Designing a minibinder against ribosome-binding factor A

The target is ribosome-binding factor A from Cyanophyceae: MANNRRVSKVSSLIKREISMMLVQDIKDDRVGAGMVSITDVEVSGDLQHAKVFVSIYGSEEARAETMEGLKASQGFVRRTLGQRVRLRRSPEILFIEDRSLEEGDRMINLINQLEIKEPEELESEEAV

The starting design is a 63-residue minibinder: QSAFAQMAEQFLDIFEKNRAKFSKEDQAKANRFRYYMENGTPEERREWYQELLKVIGRVLLGQ

Computed backbone of the complex, before any changes:
């Protein structure tokens, strides 16, 4: 219980700090290929590891390039986080691409097409 | 609200609007879908999101 509150507070802090680094501090040109948003941060219970989930807007090539830049920047992000947030040890940083929105959009479009096409076609033809 | 949370809510709504088409087993998961998407860790939320999409795709899209 108390550990969950501490983990939640650290996760929120890391999310804020890394979001700022993406705007101001990461210099790897590949990171600019797509638009990056942090969707979630999961910190381990011992606070030694942080999974940083990112959504990237752009072409498939831009997304891949951005992820390569982010992965190359994990050490810099870890060190900078340690300097700006007073933790006993900086967590290891792992950037993970989050494609959930892309998957969801595709499925919603299929469902909407099927609902609209199936009932409207049948009802329209019968009414005519 | 985050974009993920908005998307998850859309799928929960699709599930509830079509509830009768799902098996009783899948219907019994309804409270768990919502619980984990609202209260789970980021990884747990994504796991239950994937399960919800899988169930919806199988029943409504024949996948």
């Amino acid at each position: 219980m108390a550990n969950n509150r501490r983990v939640s507070k650290v996760s929120s802090l890391i999310k804020r700090e890394i979001s700022m680094m993406l705007v101001q501090d990461i210099k790897d040109d590949r990171v600019g290929a797509g638009m990056v948003s942090i969707t979630d941060v999961e910190v381990s219970g011992d606070l030694q590891h942080a999974k940083v989930f990112v959504s990237i807007y752009g072409s498939e090539e831009a997304r891949a390039e951005t992820m390569e830049g982010l992965k190359a920047s994990q050490g810099f992000v870890r060190r900078t986080l340690g300097q700006r947030v007073r933790l006993r040890r900086s967590p290891e940083i792992l950037f993970i691409e989050d494609r959930s929105l892309e998957e969801g959009d595709r499925m919603i479009n299929l469902i909407n097409q099927l609902e609209i096409k199936e009932p409207e076609e049948l009802e329209s033809e019968e009414a005519v | 609200q985050s974009a993920f949370a908005q998307m998850a809510e859309q799928f929960l709504d699709i599930f509830e609007k079509n509830r009768a088409k799902f098996s009783k087993e899948d219907q019994a998961k309804a409270n768990r879908f919502r619980y984990y998407m609202e209260n789970g860790t980021p990884e747990e939320r994504r796991e239950w999101y994937q399960e919800l999409l899988k169930v919806i795709g199988r029943v409504l899209l024949g996948q």

All structures and binding effects described here are inferred by computation, not observed in experiments.

The site has two parts. A helical stretch of the target presents the nonpolar L101, M107, I108, L110 and I111 around G104, and the binder covers these with M7, F11 and I14 from helix 1 and L53 and L61 from helix 3. Nearby, target strands and a loop present F53, K51 and the acidic D40, E42 and D98, which face binder P42, E43, R45 and R46 at the start of helix 3. Each variant is built on and compared with the baseline, the best design so far.

With P42->A, predicted affinity increases, and this variant becomes the baseline. Proline rests against target D40, E42 and F53. Alanine keeps D40 and F53, while binder T41 takes up the contact with E42. A small residue without proline's ring may let the start of the helix settle more comfortably against the strands.

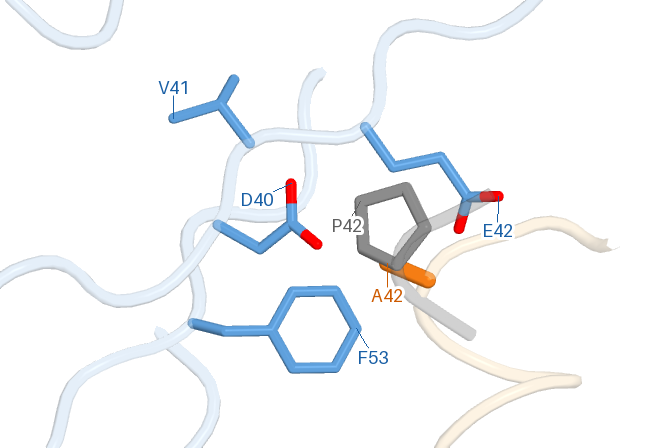
P42->A beside target D40, E42 and F53, with the old side chain gray, the new one orange and target residues blue. Only one of the repeated predictions is pictured each time, with dashes for its possible hydrogen bonds; the discussion ignores those that don't recur across predictions.

F11->Y + A42->I + Q63->T gives much lower predicted affinity. In the baseline, F11 covers target G104, M107 and I108, A42 meets target D40 and F53, and the terminal Q63 only grazes the site. The variant cannot be placed reliably on the target, so contacts cannot tell us which change is responsible.

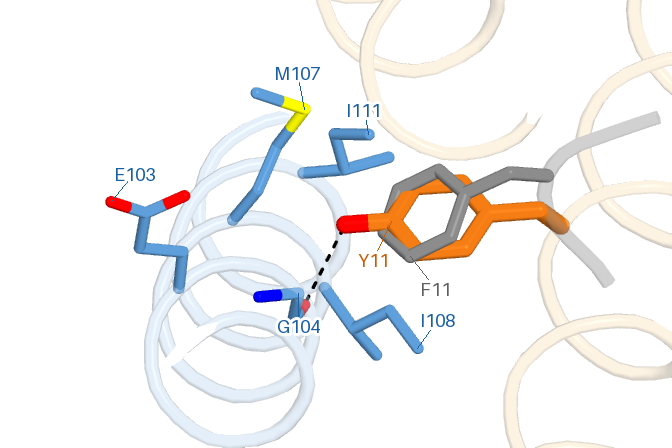
F11->Y near target G104, M107 and I108.

M7->N is predicted to be harmful. Methionine lies along target L101, G104 and D105. Asparagine keeps L101 and forms a hydrogen bond to D105 but leaves G104, and binder Y49 loses its bond to the G104 backbone. The new polar contact apparently does not repay the lost nonpolar cover.

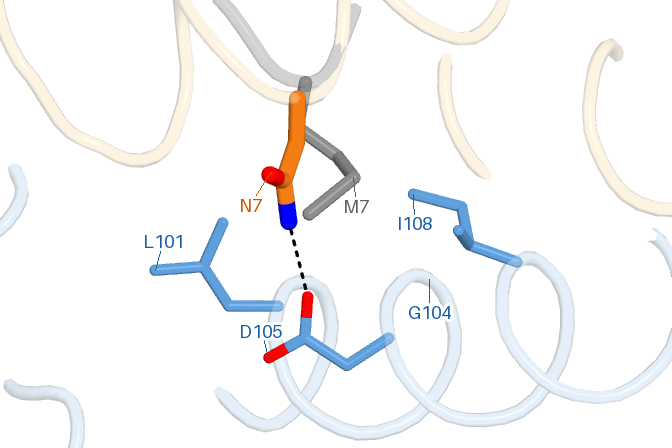
M7->N with target L101, G104, D105 and I108.

For R46->N, predicted affinity decreases sharply. Arginine lies against target F53 and forms salt bridges with D40 and D98, whereas the short, neutral asparagine hardly reaches target D98 and S100. Binder A3, F4 and T41 also lose contacts. Both reach and charge probably matter here.

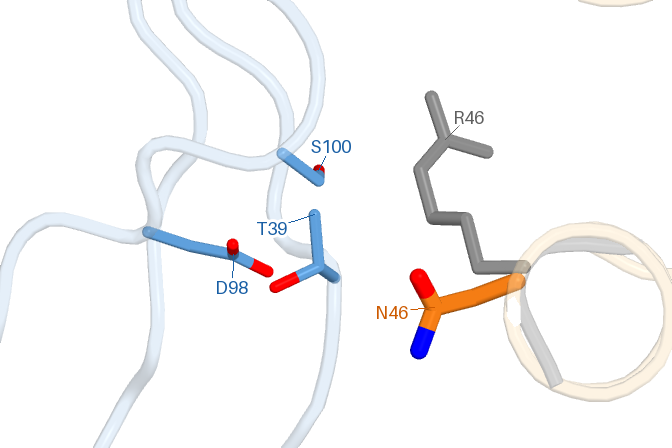
R46->N near target T39, D98 and S100, with the old binder superimposed on the new pose.

A42->H is predicted to be very harmful. Histidine keeps alanine's contacts with target D40 and F53 and adds a hydrogen bond to D40. However, the salt bridges from binder R46 to target D40 and from binder E43 to target K51 disappear. The ring seems to gain its bond at its neighbors' expense.

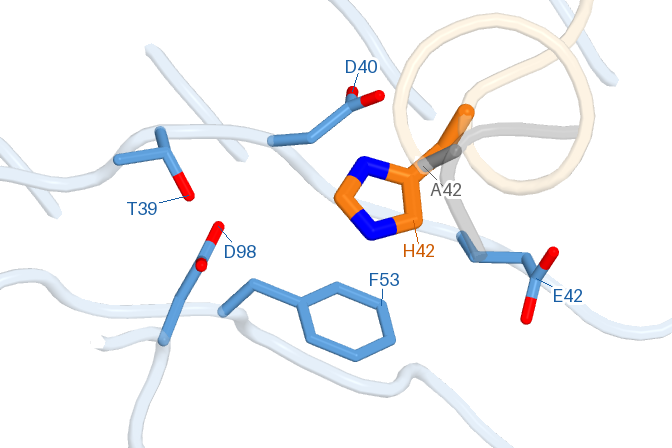
A42->H among target D40, E42 and F53.

A42->I + R45->Q + Y49->F leaves predicted affinity about the same, and the baseline stands. Isoleucine adds contact with target E42, including a backbone hydrogen bond. Glutamine gives up the salt bridge to target D40. Phenylalanine still touches target S100 but, lacking a hydroxyl, cannot bond to the backbone of S100 and G104. Gains and losses may cancel, or each may be small.

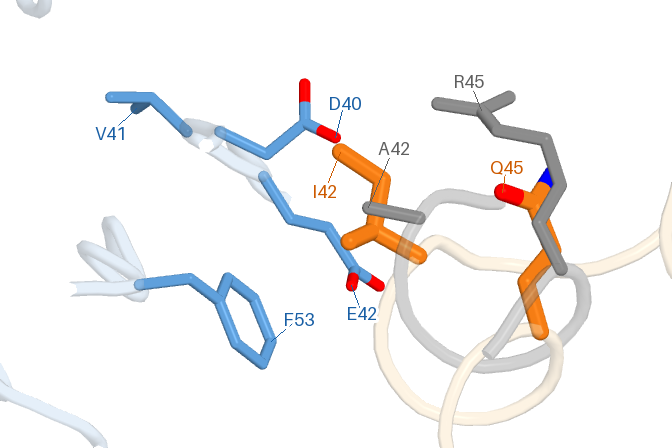
A42->I + R45->Q opposite target D40, E42 and F53.

Under R46->Y, predicted affinity is far lower. No dependable bound arrangement emerges, so the new contacts are unknown. A plausible cause is that neutral tyrosine cannot replace arginine's salt bridges to target D40 and D98.

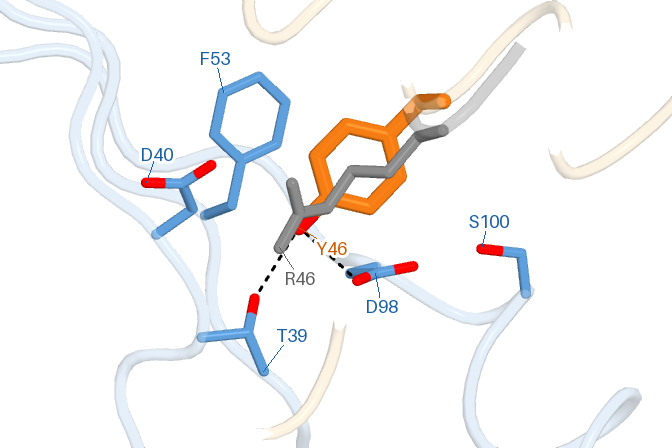
R46->Y with target D40, F53 and D98.

R46->L lowers predicted affinity. Leucine preserves the contact with target F53 but loses those with D40 and D98. A nonpolar side chain appears to do only part of arginine's job, since it offers the acids no partner.

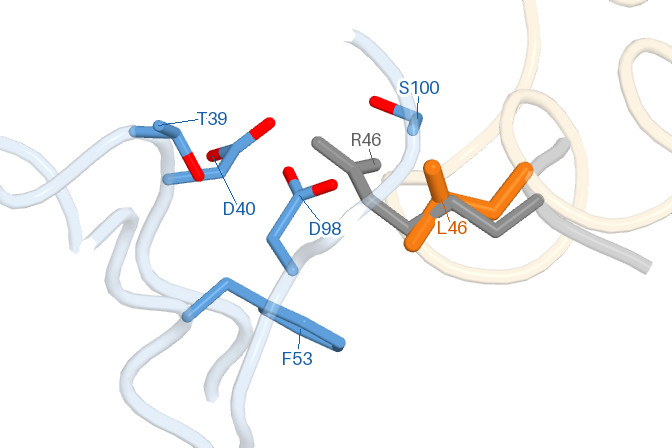
R46->L beside target D40, F53 and D98.

E43->S is predicted to be helpful, and it joins A42 in the baseline. Glutamate forms a salt bridge with target K51 but also sits close to the negative charge of target E42. Serine instead hydrogen-bonds to E42 through both side chain and backbone. Relieving repulsion and adding these bonds seems to be worth more than the salt bridge.

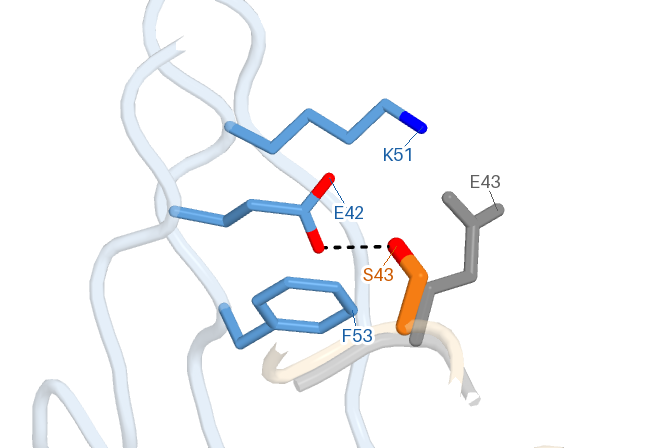
E43->S near target E42, K51 and F53.

With M7->V + R46->Y + L53->N, predicted affinity decreases greatly. Valine keeps target G104 and I108 but loses L101 and D105. Tyrosine finds no lasting contact in place of arginine's salt bridges, and asparagine gives up leucine's packing against target E103 and M107. The whole binder shifts. R46->Y is damaging alone and could suffice, but the other changes may contribute.

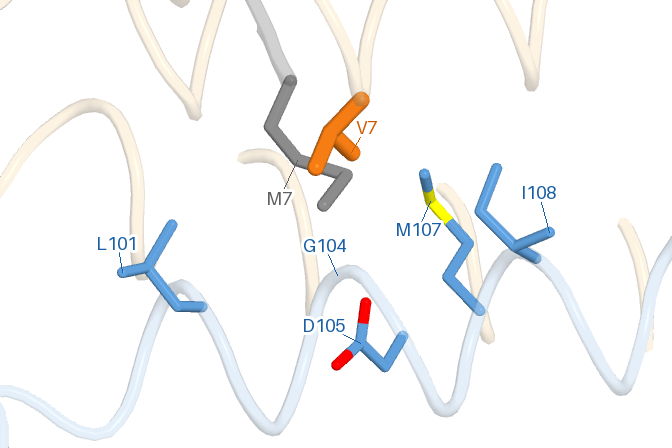
M7->V with target L101, G104, D105 and I108.

M7->I + I14->L + I56->G is predicted to be strongly harmful. Position 7 keeps its partners, and L14 touches target I108 as well as I111, while G56 nearly loses isoleucine's contact with target M107. Glycine may leave a cavity and destabilize helix 3, although this variant does not isolate its effect.

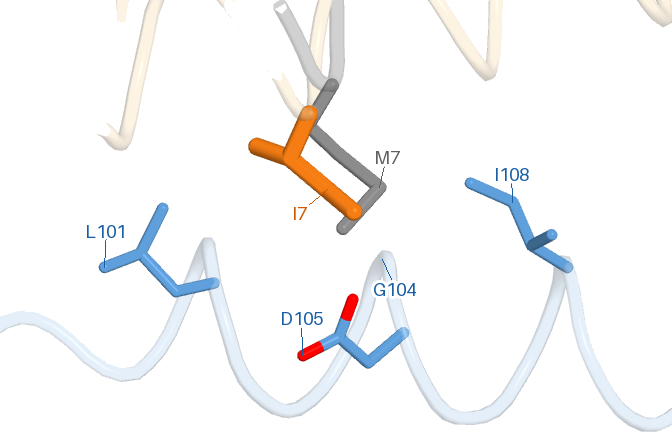
M7->I facing target L101, G104, D105 and I108.

Q50->H is predicted to be harmless, but it brings no clear gain and is not kept. Glutamine hydrogen-bonds to target E103, which histidine only brushes. That bond probably contributes little, as is common where water can replace a polar partner.

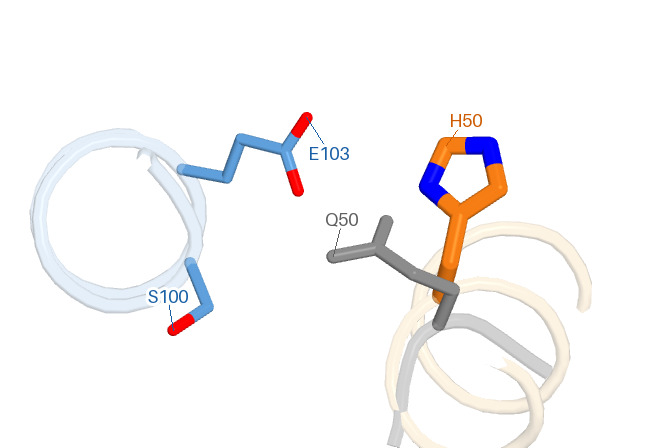
Q50->H beside target S100 and E103.

For F11->I + R45->Q + K54->D, predicted affinity is higher, and all three changes enter the baseline. Isoleucine covers target G104, M107 and I108 as phenylalanine does, while binder I14 gains target I108 and binder L60 gains target I111. Q45 loses the salt bridge to target D40, and position 54 has no stable target contact before or after. The smaller I11 may let the helices fit more closely, but the credit belongs to the set.

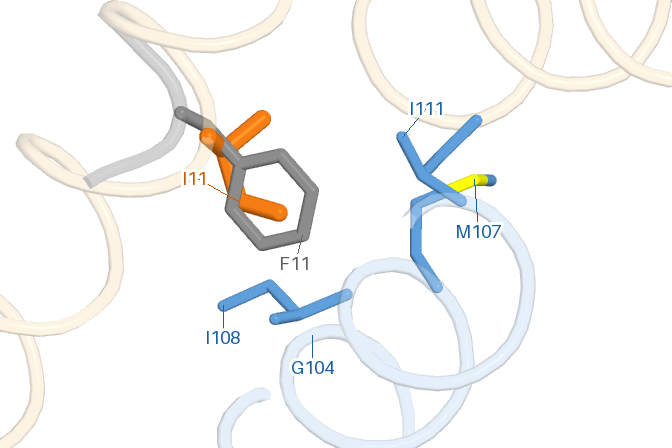
F11->I among target G104, M107, I108 and I111.

M7->V + Q10->S + K17->R makes little difference to predicted affinity and is not carried forward. Valine retains target L101 and G104 but loses D105 and I108. Serine still touches target I108, and arginine preserves lysine's salt bridge to target E115. In this company, a shorter nonpolar residue at position 7 seems adequate.

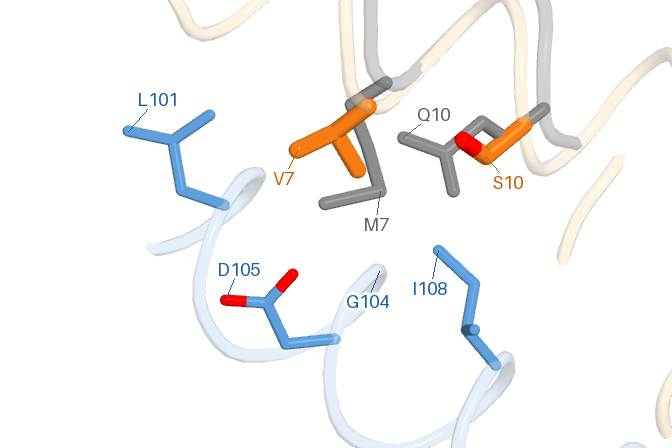
M7->V + Q10->S along target L101, G104, D105 and I108.

With F4->Y, predicted affinity decreases. Phenylalanine rests on target S100, whereas tyrosine meets T39, D98 and L101 and hydrogen-bonds to T39 and D98. Meanwhile, binder M7 and I11 lose target G104, I11 also loses target M107, and binder E47 comes near the like-charged target E42. Satisfying the hydroxyl may draw helix 1 out of its nonpolar seat.

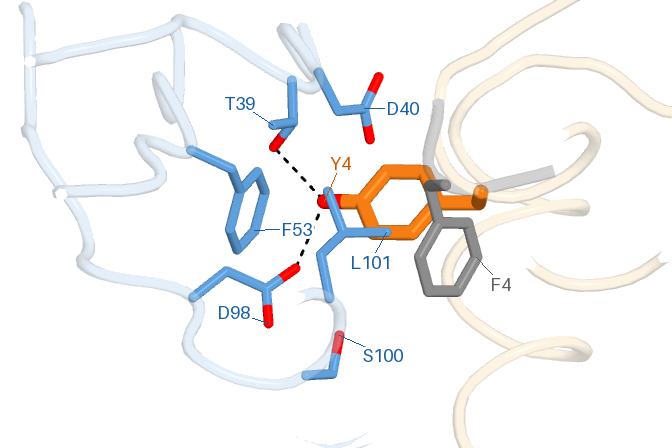
F4->Y near target T39, D98, S100 and L101.

Q10->K leaves predicted affinity essentially unchanged, so Q10 stays. Both side chains lie against target I108, probably through their methylene groups, which would explain why the tip matters little.

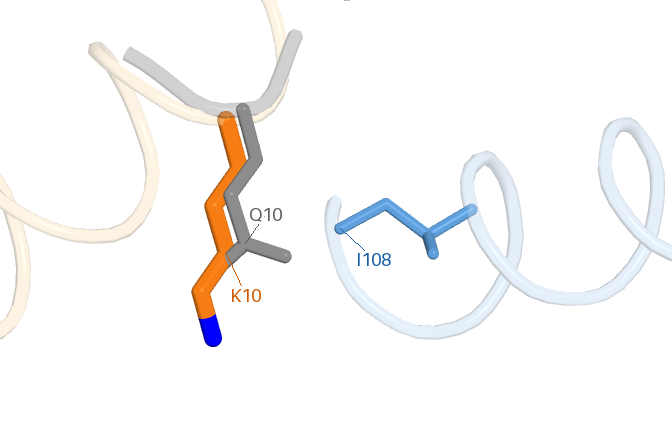
Q10->K next to target I108.

A42->L is predicted to be harmful. Leucine keeps alanine's contacts and adds packing against target E42, but binder R46 no longer packs against target D98. As with histidine, the larger residue may disturb the arginine. Size alone is not a rule, since isoleucine is tolerated here in one combination.

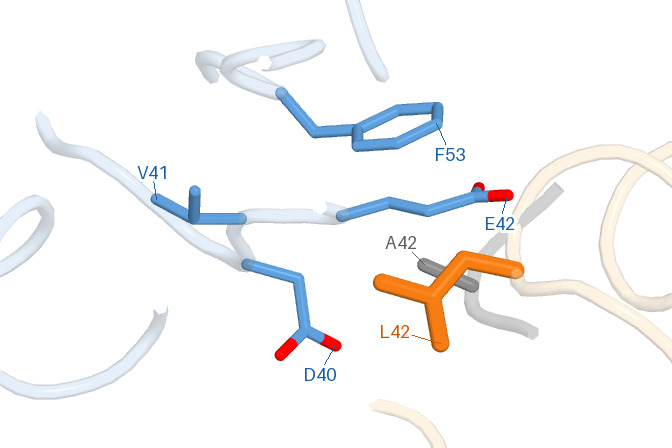
A42->L with target D40, E42 and F53.

R46->Y + L53->M + L61->F gives far lower predicted affinity. Tyrosine touches target F53, D98 and S100 and hydrogen-bonds to D98, but the salt bridges are gone. Methionine keeps target E103 and M107, and phenylalanine adds target L114, while binder I11 and L60 lose target I108 and I111 respectively. The missing arginine is the likeliest cause, though the other changes are not tested separately.

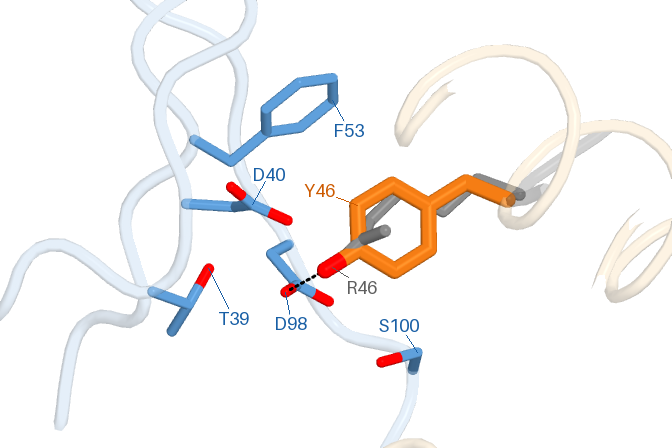
R46->Y among target D40, F53, D98 and S100.

After G57->Y, predicted affinity is about the same, and the baseline keeps glycine. Either residue only skims target M107 from helix 3, so the added ring appears to create no useful interface.

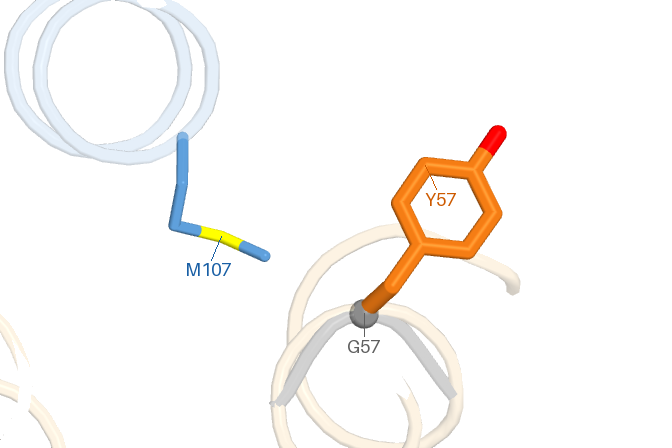
G57->Y near target M107.

The best design overall carries F11->I + P42->A + E43->S + R45->Q + K54->D. Its predicted affinity is much higher than that of the starting design, and its interface is modelled with confidence.

Its sequence is: QSAFAQMAEQILDIFEKNRAKFSKEDQAKANRFRYYMENGTASEQREWYQELLDVIGRVLLGQ

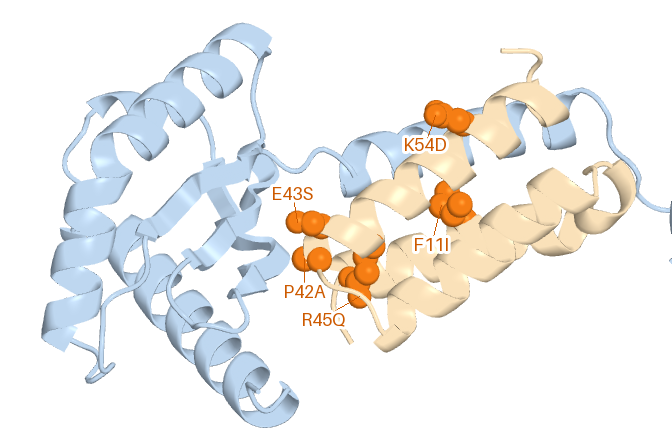
The final complex, with the target pale blue, the binder pale orange and the side chains that differ from the start as orange spheres.

At the target's acidic patch, the predictions favor arginine at binder position 46, where it pairs with target D40 and D98 and lies against F53. Asparagine, leucine and tyrosine all fare worse. They also favor alanine at binder position 42 over proline, histidine or leucine, and a small, neutral hydrogen-bonding residue at 43 over an acid facing target E42. The salt bridge from binder R45 and the hydrogen bond from binder Q50 appear dispensable.

Along the target's helical stretch, the predictions favor continuous nonpolar cover from binder M7, I11, I14, L53, I56, L60 and L61, with phenylalanine at 4 and a positive residue at 17 near target E115. Binder positions 10 and 57 tolerate the substitutions tried. The predictions argue against asparagine at 7, tyrosine at 4 and, less certainly, glycine at 56. In both parts of the site, they disfavor a new hydrogen bond that costs the binder its nonpolar packing or the salt bridges of R46.